Scientist: The target is a type III secretion protein from Kaustia mangrovi, possibly just one domain of it: MVAGALAGLAAATAPPASAGEPDWPSGPYRYMVIDQAVADALAELGRNTGLPVSVSDKVEGRLTGGMPLGTAREFLDRICDAYGLVWYFDGSTLHVSTETEIRTELIELGPHAPDDIAGRLEQLDISDERYPIRIPEDGDVVSVSGPPPYIALIRKTVTAMARARSPRIAREVVDGDAVSVRVFRGRSDGS

The starting minibinder is: MSEMERLIFIYRPLKKELRELEASGSPEENAERIEELKEILEILKNRIRELFVEEFGPGYLGF

In silico complex, binder last:
């Protein structure tokens, strides 16, 4: 008797695609360094791949000599590993910062913050699992750890979400014409 | 030494001199030498690019 066992697909899952992963060109990135500032090499990576790159003014160091052949992503990874750098892709721009610029910041949520900030951030595709965001279930703060461009974008987004839900009261003038009075609750009520 | 390697050997000290002059406290006092170095370095870069493509095909150079 031959039992047809369904071989479970143990998918060797590729690392999960970061929501903040650029569309790297495939194939080799052939880049020979002669004598170049690290920041300039990263800017050249952006020009050569069509990926906008922003480099922290704290990035220091010079590359001398050639680099091994590899992909553009491998080139970025090697430089970041060698010079203590991290990166963040915001959907448009690759931001490169030093590891020493990573910090943890607390963002206070106003009384009108959405209940599902984590889900909302994931839907906007701006969070990065390398840089933790911690949101206590009943807390009124968000803790974010990451490079400055990441923290800035998360703060801006969370603040905008809280602002959009704030109640507003519009007062309209009464005279001989038509009169209306409206109460606005942020963007969800403010049509 | 290949022609490309000889040109790189010439390029590096001139590039270093340019960096030092531009970082000095008086770059305006060195403006003529700075412009001369930029012209020489551009000629070297262009020739090195040609030799690189001849040997390795398309690619990028970090100057």
């Amino acid at each position: 008797m031959v039992a047809g066992a369904l071989a479970g697909l143990a998918a060797a899952t590729a690392p999960p695609a970061s929501a903040g992963e650029p569309d790297w060109p495939s194939g080799p990135y052939r880049y020979m360094v002669i004598d170049q500032a690290v920041a300039d090499a990263l800017a050249e990576l952006g020009r050569n791949t069509g990926l906008p790159v922003s480099v922290s003014d704290k990035v220091e160091g010079r590359l001398t000599g050639g680099m091994p052949l590899g992909t553009a992503r491998e080139f970025l990874d090697r430089i970041c590993d060698a010079y203590g750098l991290v990166w963040y892709f915001d959907g448009s721009t690759l931001h490169v910062s030093t590891e020493t610029e990573i910090r943890t910041e607390l963002i206070e949520l106003g009384p009108h913050a959405p209940d599902d900030i984590a889900g909302r951030l994931e839907q906007l595709d701006i969070s990065d699992e390398r840089y933790p965001i911690r949101i206590p279930e009943d807390g009124d703060v968000v803790s974010v750890s990451g490079p400055p461009p990441y923290i800035a974008l998360i703060r801006k987004t969370v603040t905008a979400m809280a602002r959009a839900r704030s109640p507003r009261i519009a007062r309209e003038v009464v005279d001989g014409d038509a009169v209306s009075v409206r109460v606005f609750r942020g963007r969800s009520d403010g049509s | 030494m290949s022609e490309m390697e000889r040109l790189i050997f010439i390029y590096r000290p001139l590039k270093k001199e340019l960096r030092e002059l531009e970082a000095s406290g008086s770059p305006e006092e060195n403006a003529e030498r700075i412009e001369e170095l930029k012209e020489i370095l551009e000629i070297l870069k262009n020739r090195i690019r040609e030799l690189f493509v001849e040997e390795f095909g398309p690619g990028y150079l970090g100057f």

Colleague: Every structure and outcome here is computed, and none has been confirmed by experiment.

Scientist: In the first trial, would L61G make binding weaker or stronger?

Colleague: Weaker, the prediction says. Leu61, on the binder's strand, rests against the target's Met32. With glycine there is no reliable placement to inspect, but losing that hydrophobic contact is a plausible cause.

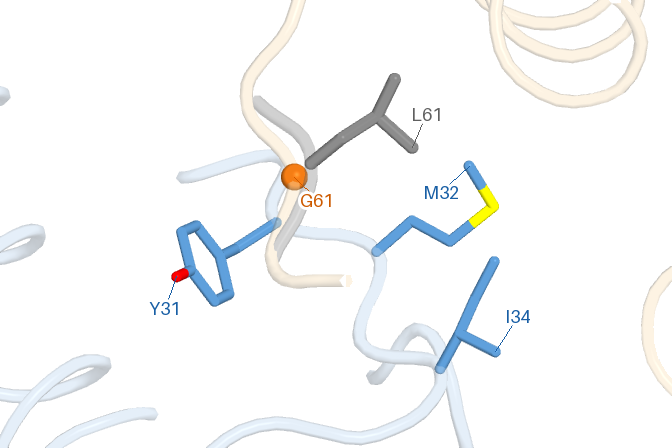
L61G near the target's Tyr31, Met32 and Ile34, with the old side chain gray, the new one orange and target residues blue. Each close-up shows one of several predicted models, with close polar atoms joined by dashes; the text counts only contacts that most of the models share.

Scientist: Would R19I, in the first helix, bind better or worse than the parent?

Colleague: About the same, as modelled. The binder's Arg19 forms a salt bridge with the target's Asp35 but also lies against its positive Arg62. Isoleucine keeps the Arg62 contact while shedding both attraction and repulsion, which may cancel. Arg19 stays.

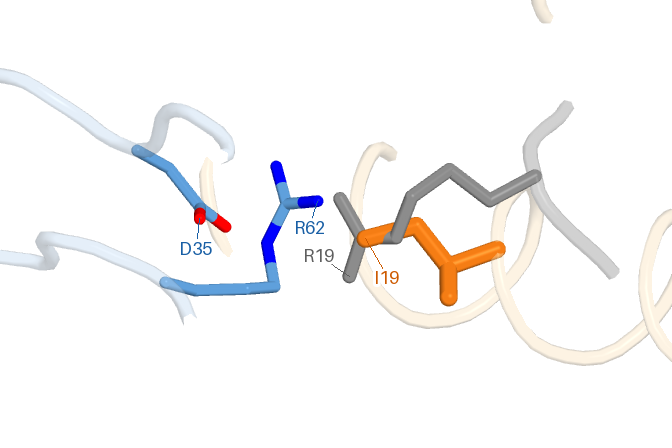
R19I with the target's Asp35 and Arg62.

Scientist: Would F63R tighten or loosen the grip?

Colleague: Loosen it greatly, by prediction. The binder's terminal Phe63 leans on the target's Ile34, a poor partner for a charged group. The variant's placement is too uncertain to describe new contacts.

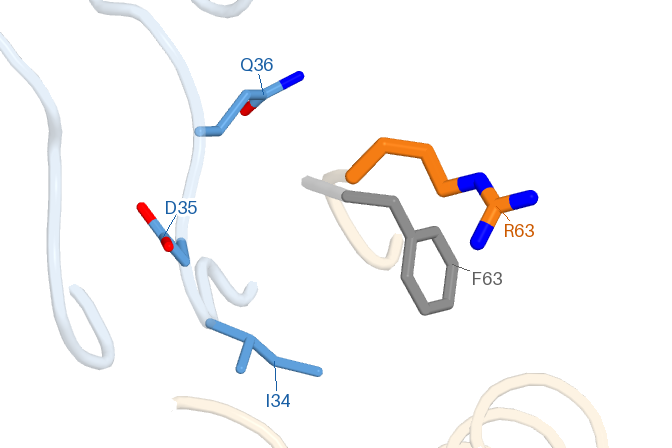
F63R with the target's Ile34, Asp35 and Gln36.

Scientist: Does G62D hold on more tightly?

Colleague: No, its predicted grip loosens. Gly62, on the binder's strand, makes backbone hydrogen bonds with the target's Met32, Ile34 and Asp35. Aspartate adds hydrogen bonds to the target's Tyr31 and Gln36, but loses the Asp35 bond and approaches the negative Glu44. The gains apparently fail to cover the cost.

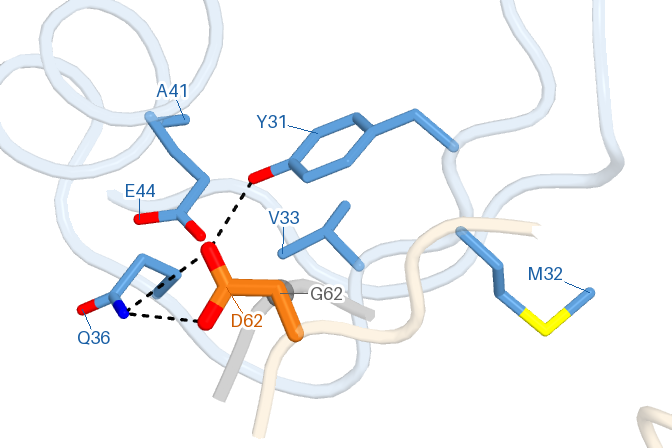
G62D with the target's Tyr31, Val33, Gln36 and Glu44.

Scientist: Hypothetically, would Y60K make this a worse binder or a better one?

Colleague: Better, computationally, so it becomes the parent. The binder's Tyr60 lies against the target's Tyr29, Tyr31 and Asn48. Lysine gives up Tyr29 but preserves the strand's backbone pairing with the target's Arg30 and Met32. It also hydrogen-bonds to the side chain of Asn48, where tyrosine reached the backbone. A flexible chain with a polar tip seems to suit this spot.

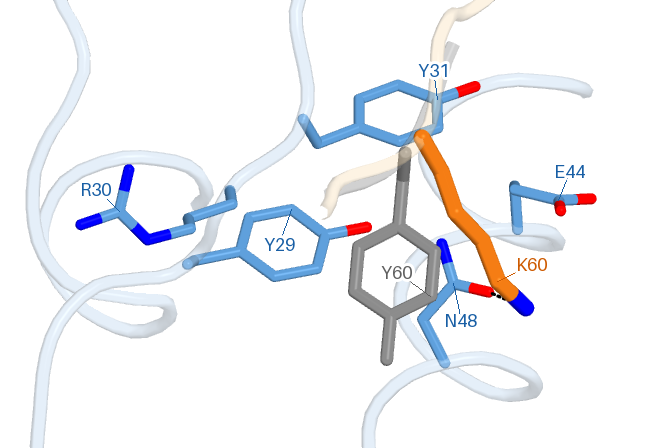
Y60K with the target's Tyr29, Tyr31, Glu44 and Asn48.

Scientist: Would F63D bind more weakly than this parent, or more strongly?

Colleague: Far more weakly, in the model. Aspartate abandons the target's Ile34 and only grazes Asp35 and Gln36, and the binder shifts position. Since either charge fares badly, phenylalanine's hydrophobic surface is probably what matters.

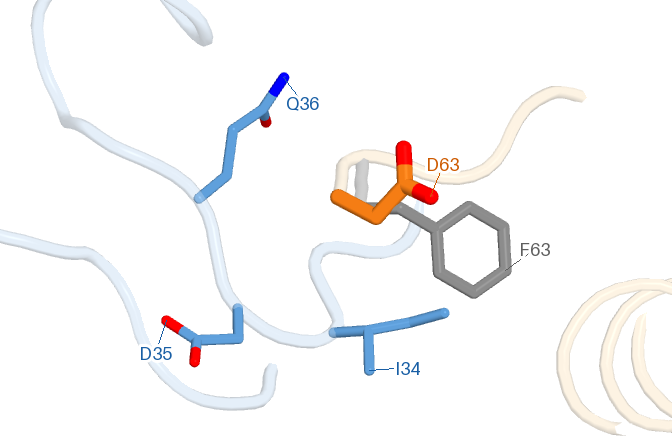
F63D with the target's Ile34, Asp35 and Gln36.

Scientist: Is L61A better or worse at binding?

Colleague: Worse, as predicted. In this parent the binder's Leu61 meets the target's Ile34. Alanine hardly reaches it, Tyr31 or Met32, so it is presumably too short.

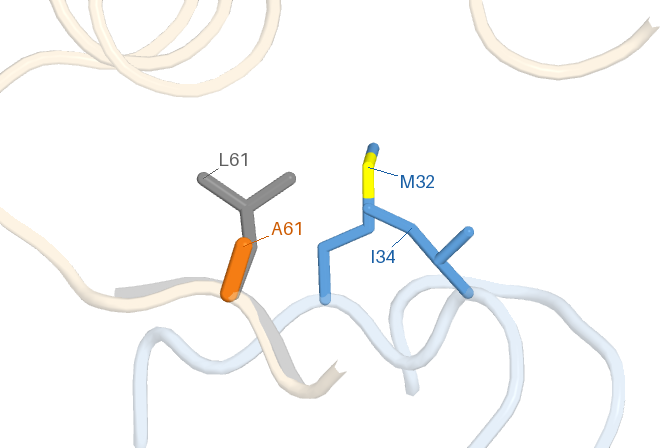
L61A with the target's Met32 and Ile34.

Scientist: Does G62N tighten the hold or loosen it?

Colleague: It is expected to loosen it sharply. Asparagine settles against the target's Tyr31 and Gln36 but, like aspartate, loses the backbone bond to Asp35. It is neutral, so charge alone cannot explain the trouble here. Bulk may be disturbing the strand pairing.

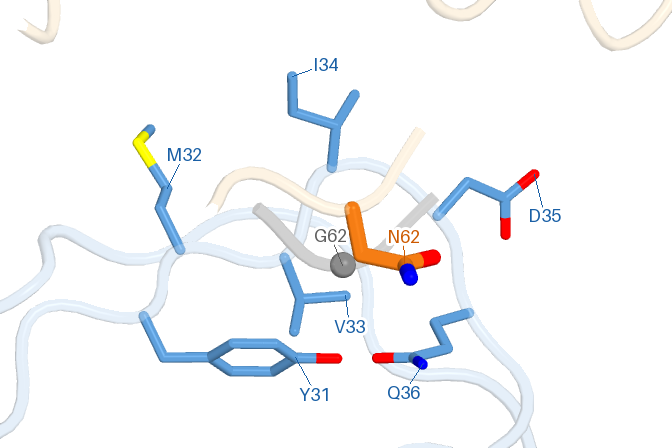
G62N with the target's Tyr31, Ile34, Asp35 and Gln36.

Scientist: Does the R19Y variant cling more tightly?

Colleague: No, its modelled hold slackens. Tyrosine loses the salt bridge to the target's Asp35 and only skims Arg62. Isoleucine stayed against Arg62, which may be why it tolerated losing that bridge.

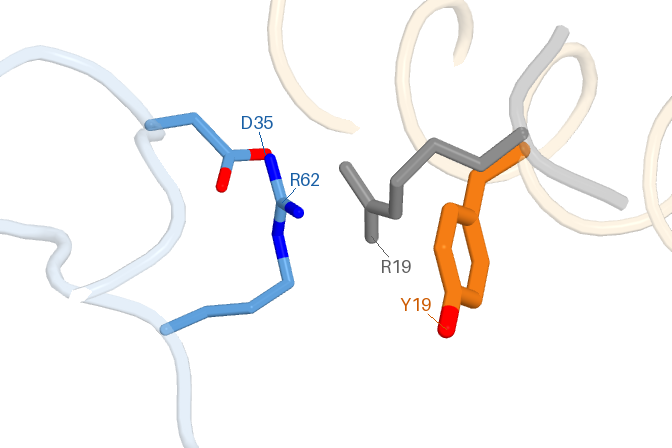
R19Y with the target's Asp35 and Arg62.

Scientist: Would K60L worsen binding or improve it?

Colleague: Worsen it, computationally. Leucine keeps the backbone pairing and still touches the target's Tyr31 and Asn48, but cannot hydrogen-bond to Asn48. That suggests lysine's polar tip contributes.

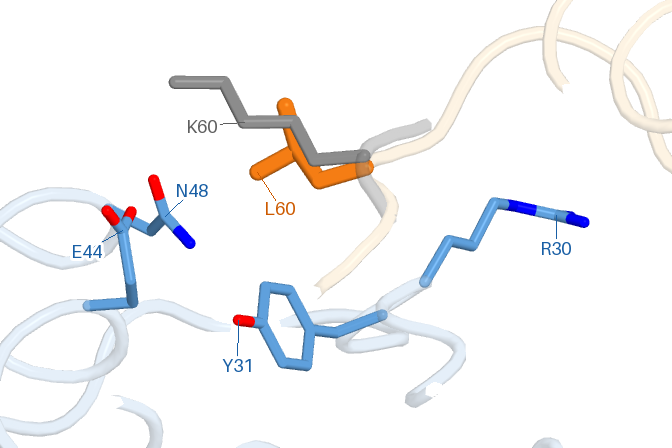
K60L with the target's Tyr31, Glu44 and Asn48.

Scientist: Would R12H, in the first helix, give weaker or stronger binding?

Colleague: Stronger, by prediction, and the replacement is carried forward. The binder's Arg12 hydrogen-bonds to the target's backbone at Ile34 and Thr64. Histidine keeps the Thr64 bond and nestles against Ile34, Asp35 and Thr64, so a compact ring may fit more snugly. The binder's Lys60 also gains a salt bridge with the target's Glu44, which could contribute.

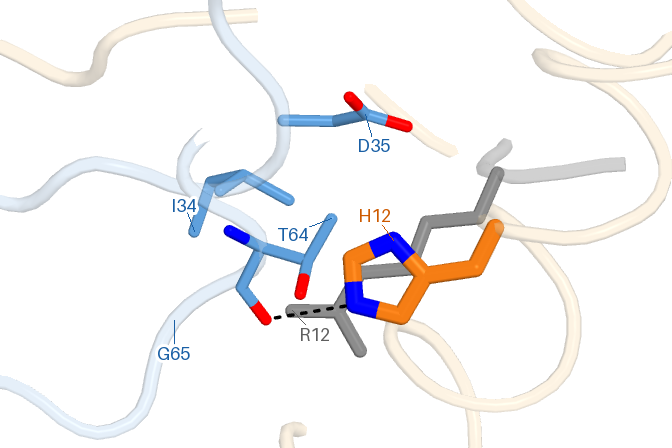
R12H with the target's Ile34, Asp35 and Thr64.

Scientist: Does G62A bind better or worse than the parent?

Colleague: Neither; the predictions are similar, so glycine stays. Alanine touches the target's Tyr31, Val33 and Gln36, while some contacts elsewhere fade. Unlike the larger replacements, it preserves the backbone bond to Asp35, suggesting there is room for a methyl group.

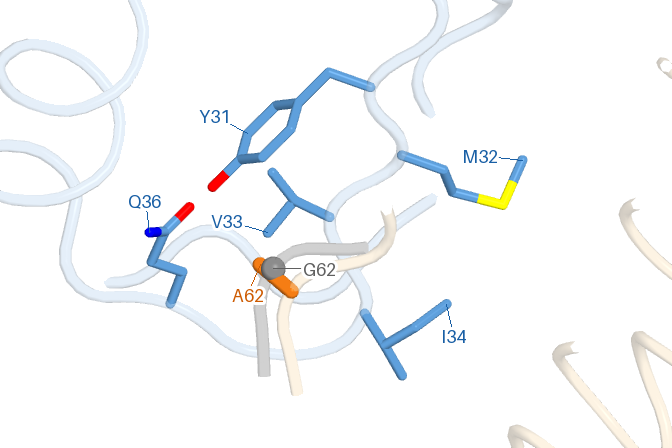
G62A with the target's Tyr31, Val33 and Gln36.

Scientist: Would L61N tighten or loosen the grip?

Colleague: Loosen it greatly, in the model. The binder's Leu61 now spans the target's Met32 and Ile34. Asparagine meets only Ile34, and the salt bridge from the binder's Lys60 disappears. A polar amide is probably ill suited to this greasy patch.

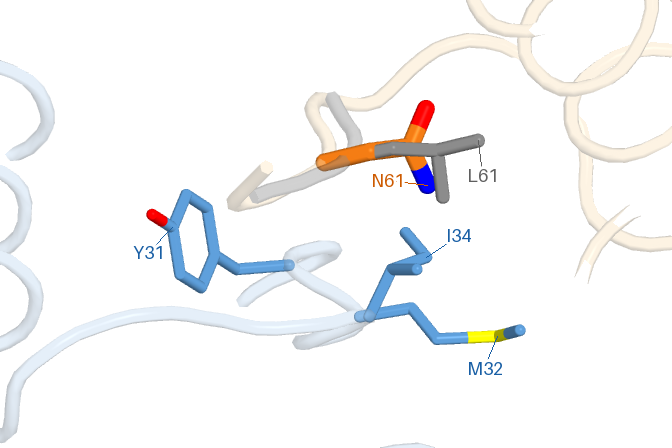
L61N with the target's Tyr31, Met32 and Ile34.

Scientist: Does G59I hold the target more tightly?

Colleague: Yes, as modelled, and it becomes the parent. Gly59, in the loop before the binder's strand, scarcely brushes the target's Arg30. Isoleucine reaches Arg30, Met32 and Leu69, apparently covering unused hydrophobic surface. Meanwhile the binder's Phe52 gains contact with the target's Ile34, and its Tyr11 and His12 lose theirs.

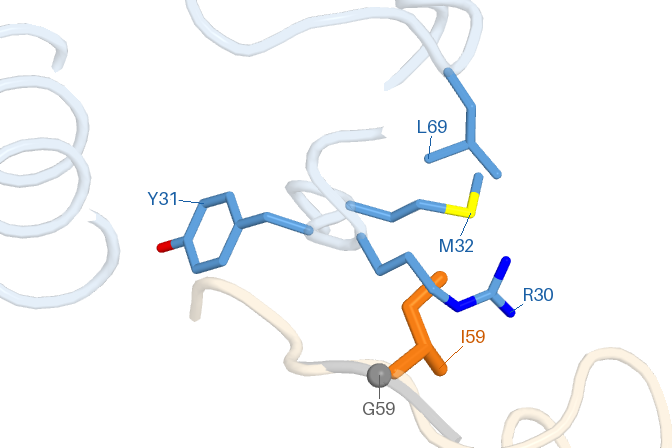
G59I with the target's Arg30, Met32 and Leu69.

Scientist: Would F56L, in the second helix, make a worse binder or a better one?

Colleague: Neither, computationally, so Phe56 stays. Both residues hydrogen-bond to the target's Arg30 through their backbone, which likely explains why the side chain matters little.

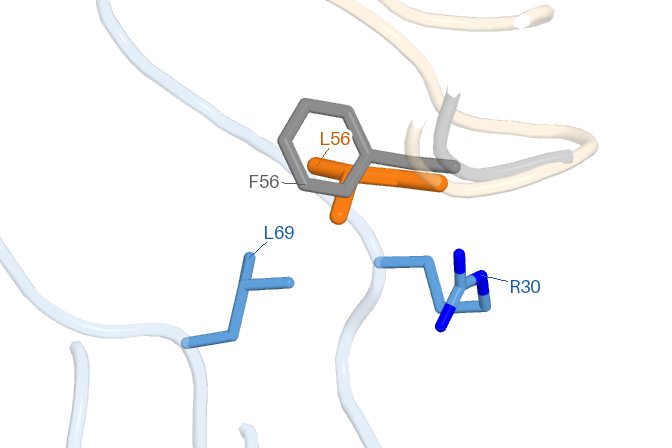
F56L with the target's Arg30 and Leu69.

Scientist: Would L61V bind more weakly or more strongly?

Colleague: More weakly, the prediction says. Valine keeps the target's Ile34 but loses Met32, and contacts along the binder's first helix rearrange. Hydrophobic character seems insufficient without leucine's reach.

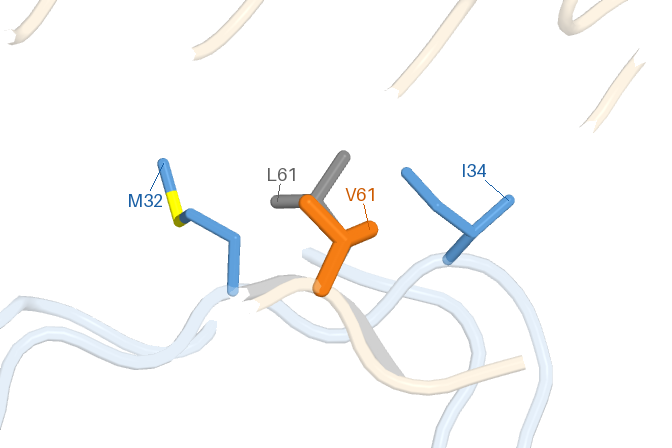
L61V with the target's Met32 and Ile34.

Scientist: Which design is best overall?

Colleague: The one combining Y60K, R12H and G59I, predicted to bind far better than the start, with a confidently modelled interface: MSEMERLIFIYHPLKKELRELEASGSPEENAERIEELKEILEILKNRIRELFVEEFGPIKLGF

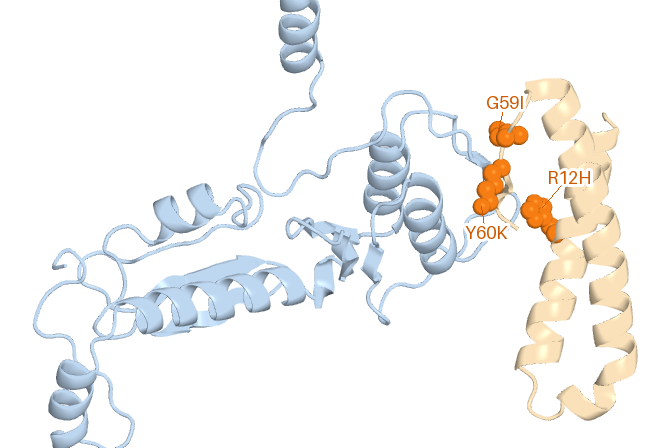
The whole final complex, with the target pale blue, the binder pale orange and side chains that differ from the start as orange spheres.

Scientist: What does this target want from a binder?

Colleague: The predictions favor a short strand that pairs with the target's backbone from Arg30 to Asp35, with hydrophobic cover for Met32, Ile34 and Leu69. The binder's Ile59, Leu61 and Phe63 supply that cover, helped by Ile8 and Phe52. Binder position 60 prefers lysine, whose charged tip reaches the target's Asn48 and Glu44. Position 12 prefers histidine, which in the final model lies against the target's Thr64 and hydrogen-bonds to Asp35. Position 62 should stay small, as glycine or alanine, while 19 accepts arginine or isoleucine and 56 accepts phenylalanine or leucine.

The predictions argue against charge at binder position 63, shorter or polar side chains at 61, aspartate or asparagine at 62, a purely hydrophobic leucine at 60, and tyrosine at 19.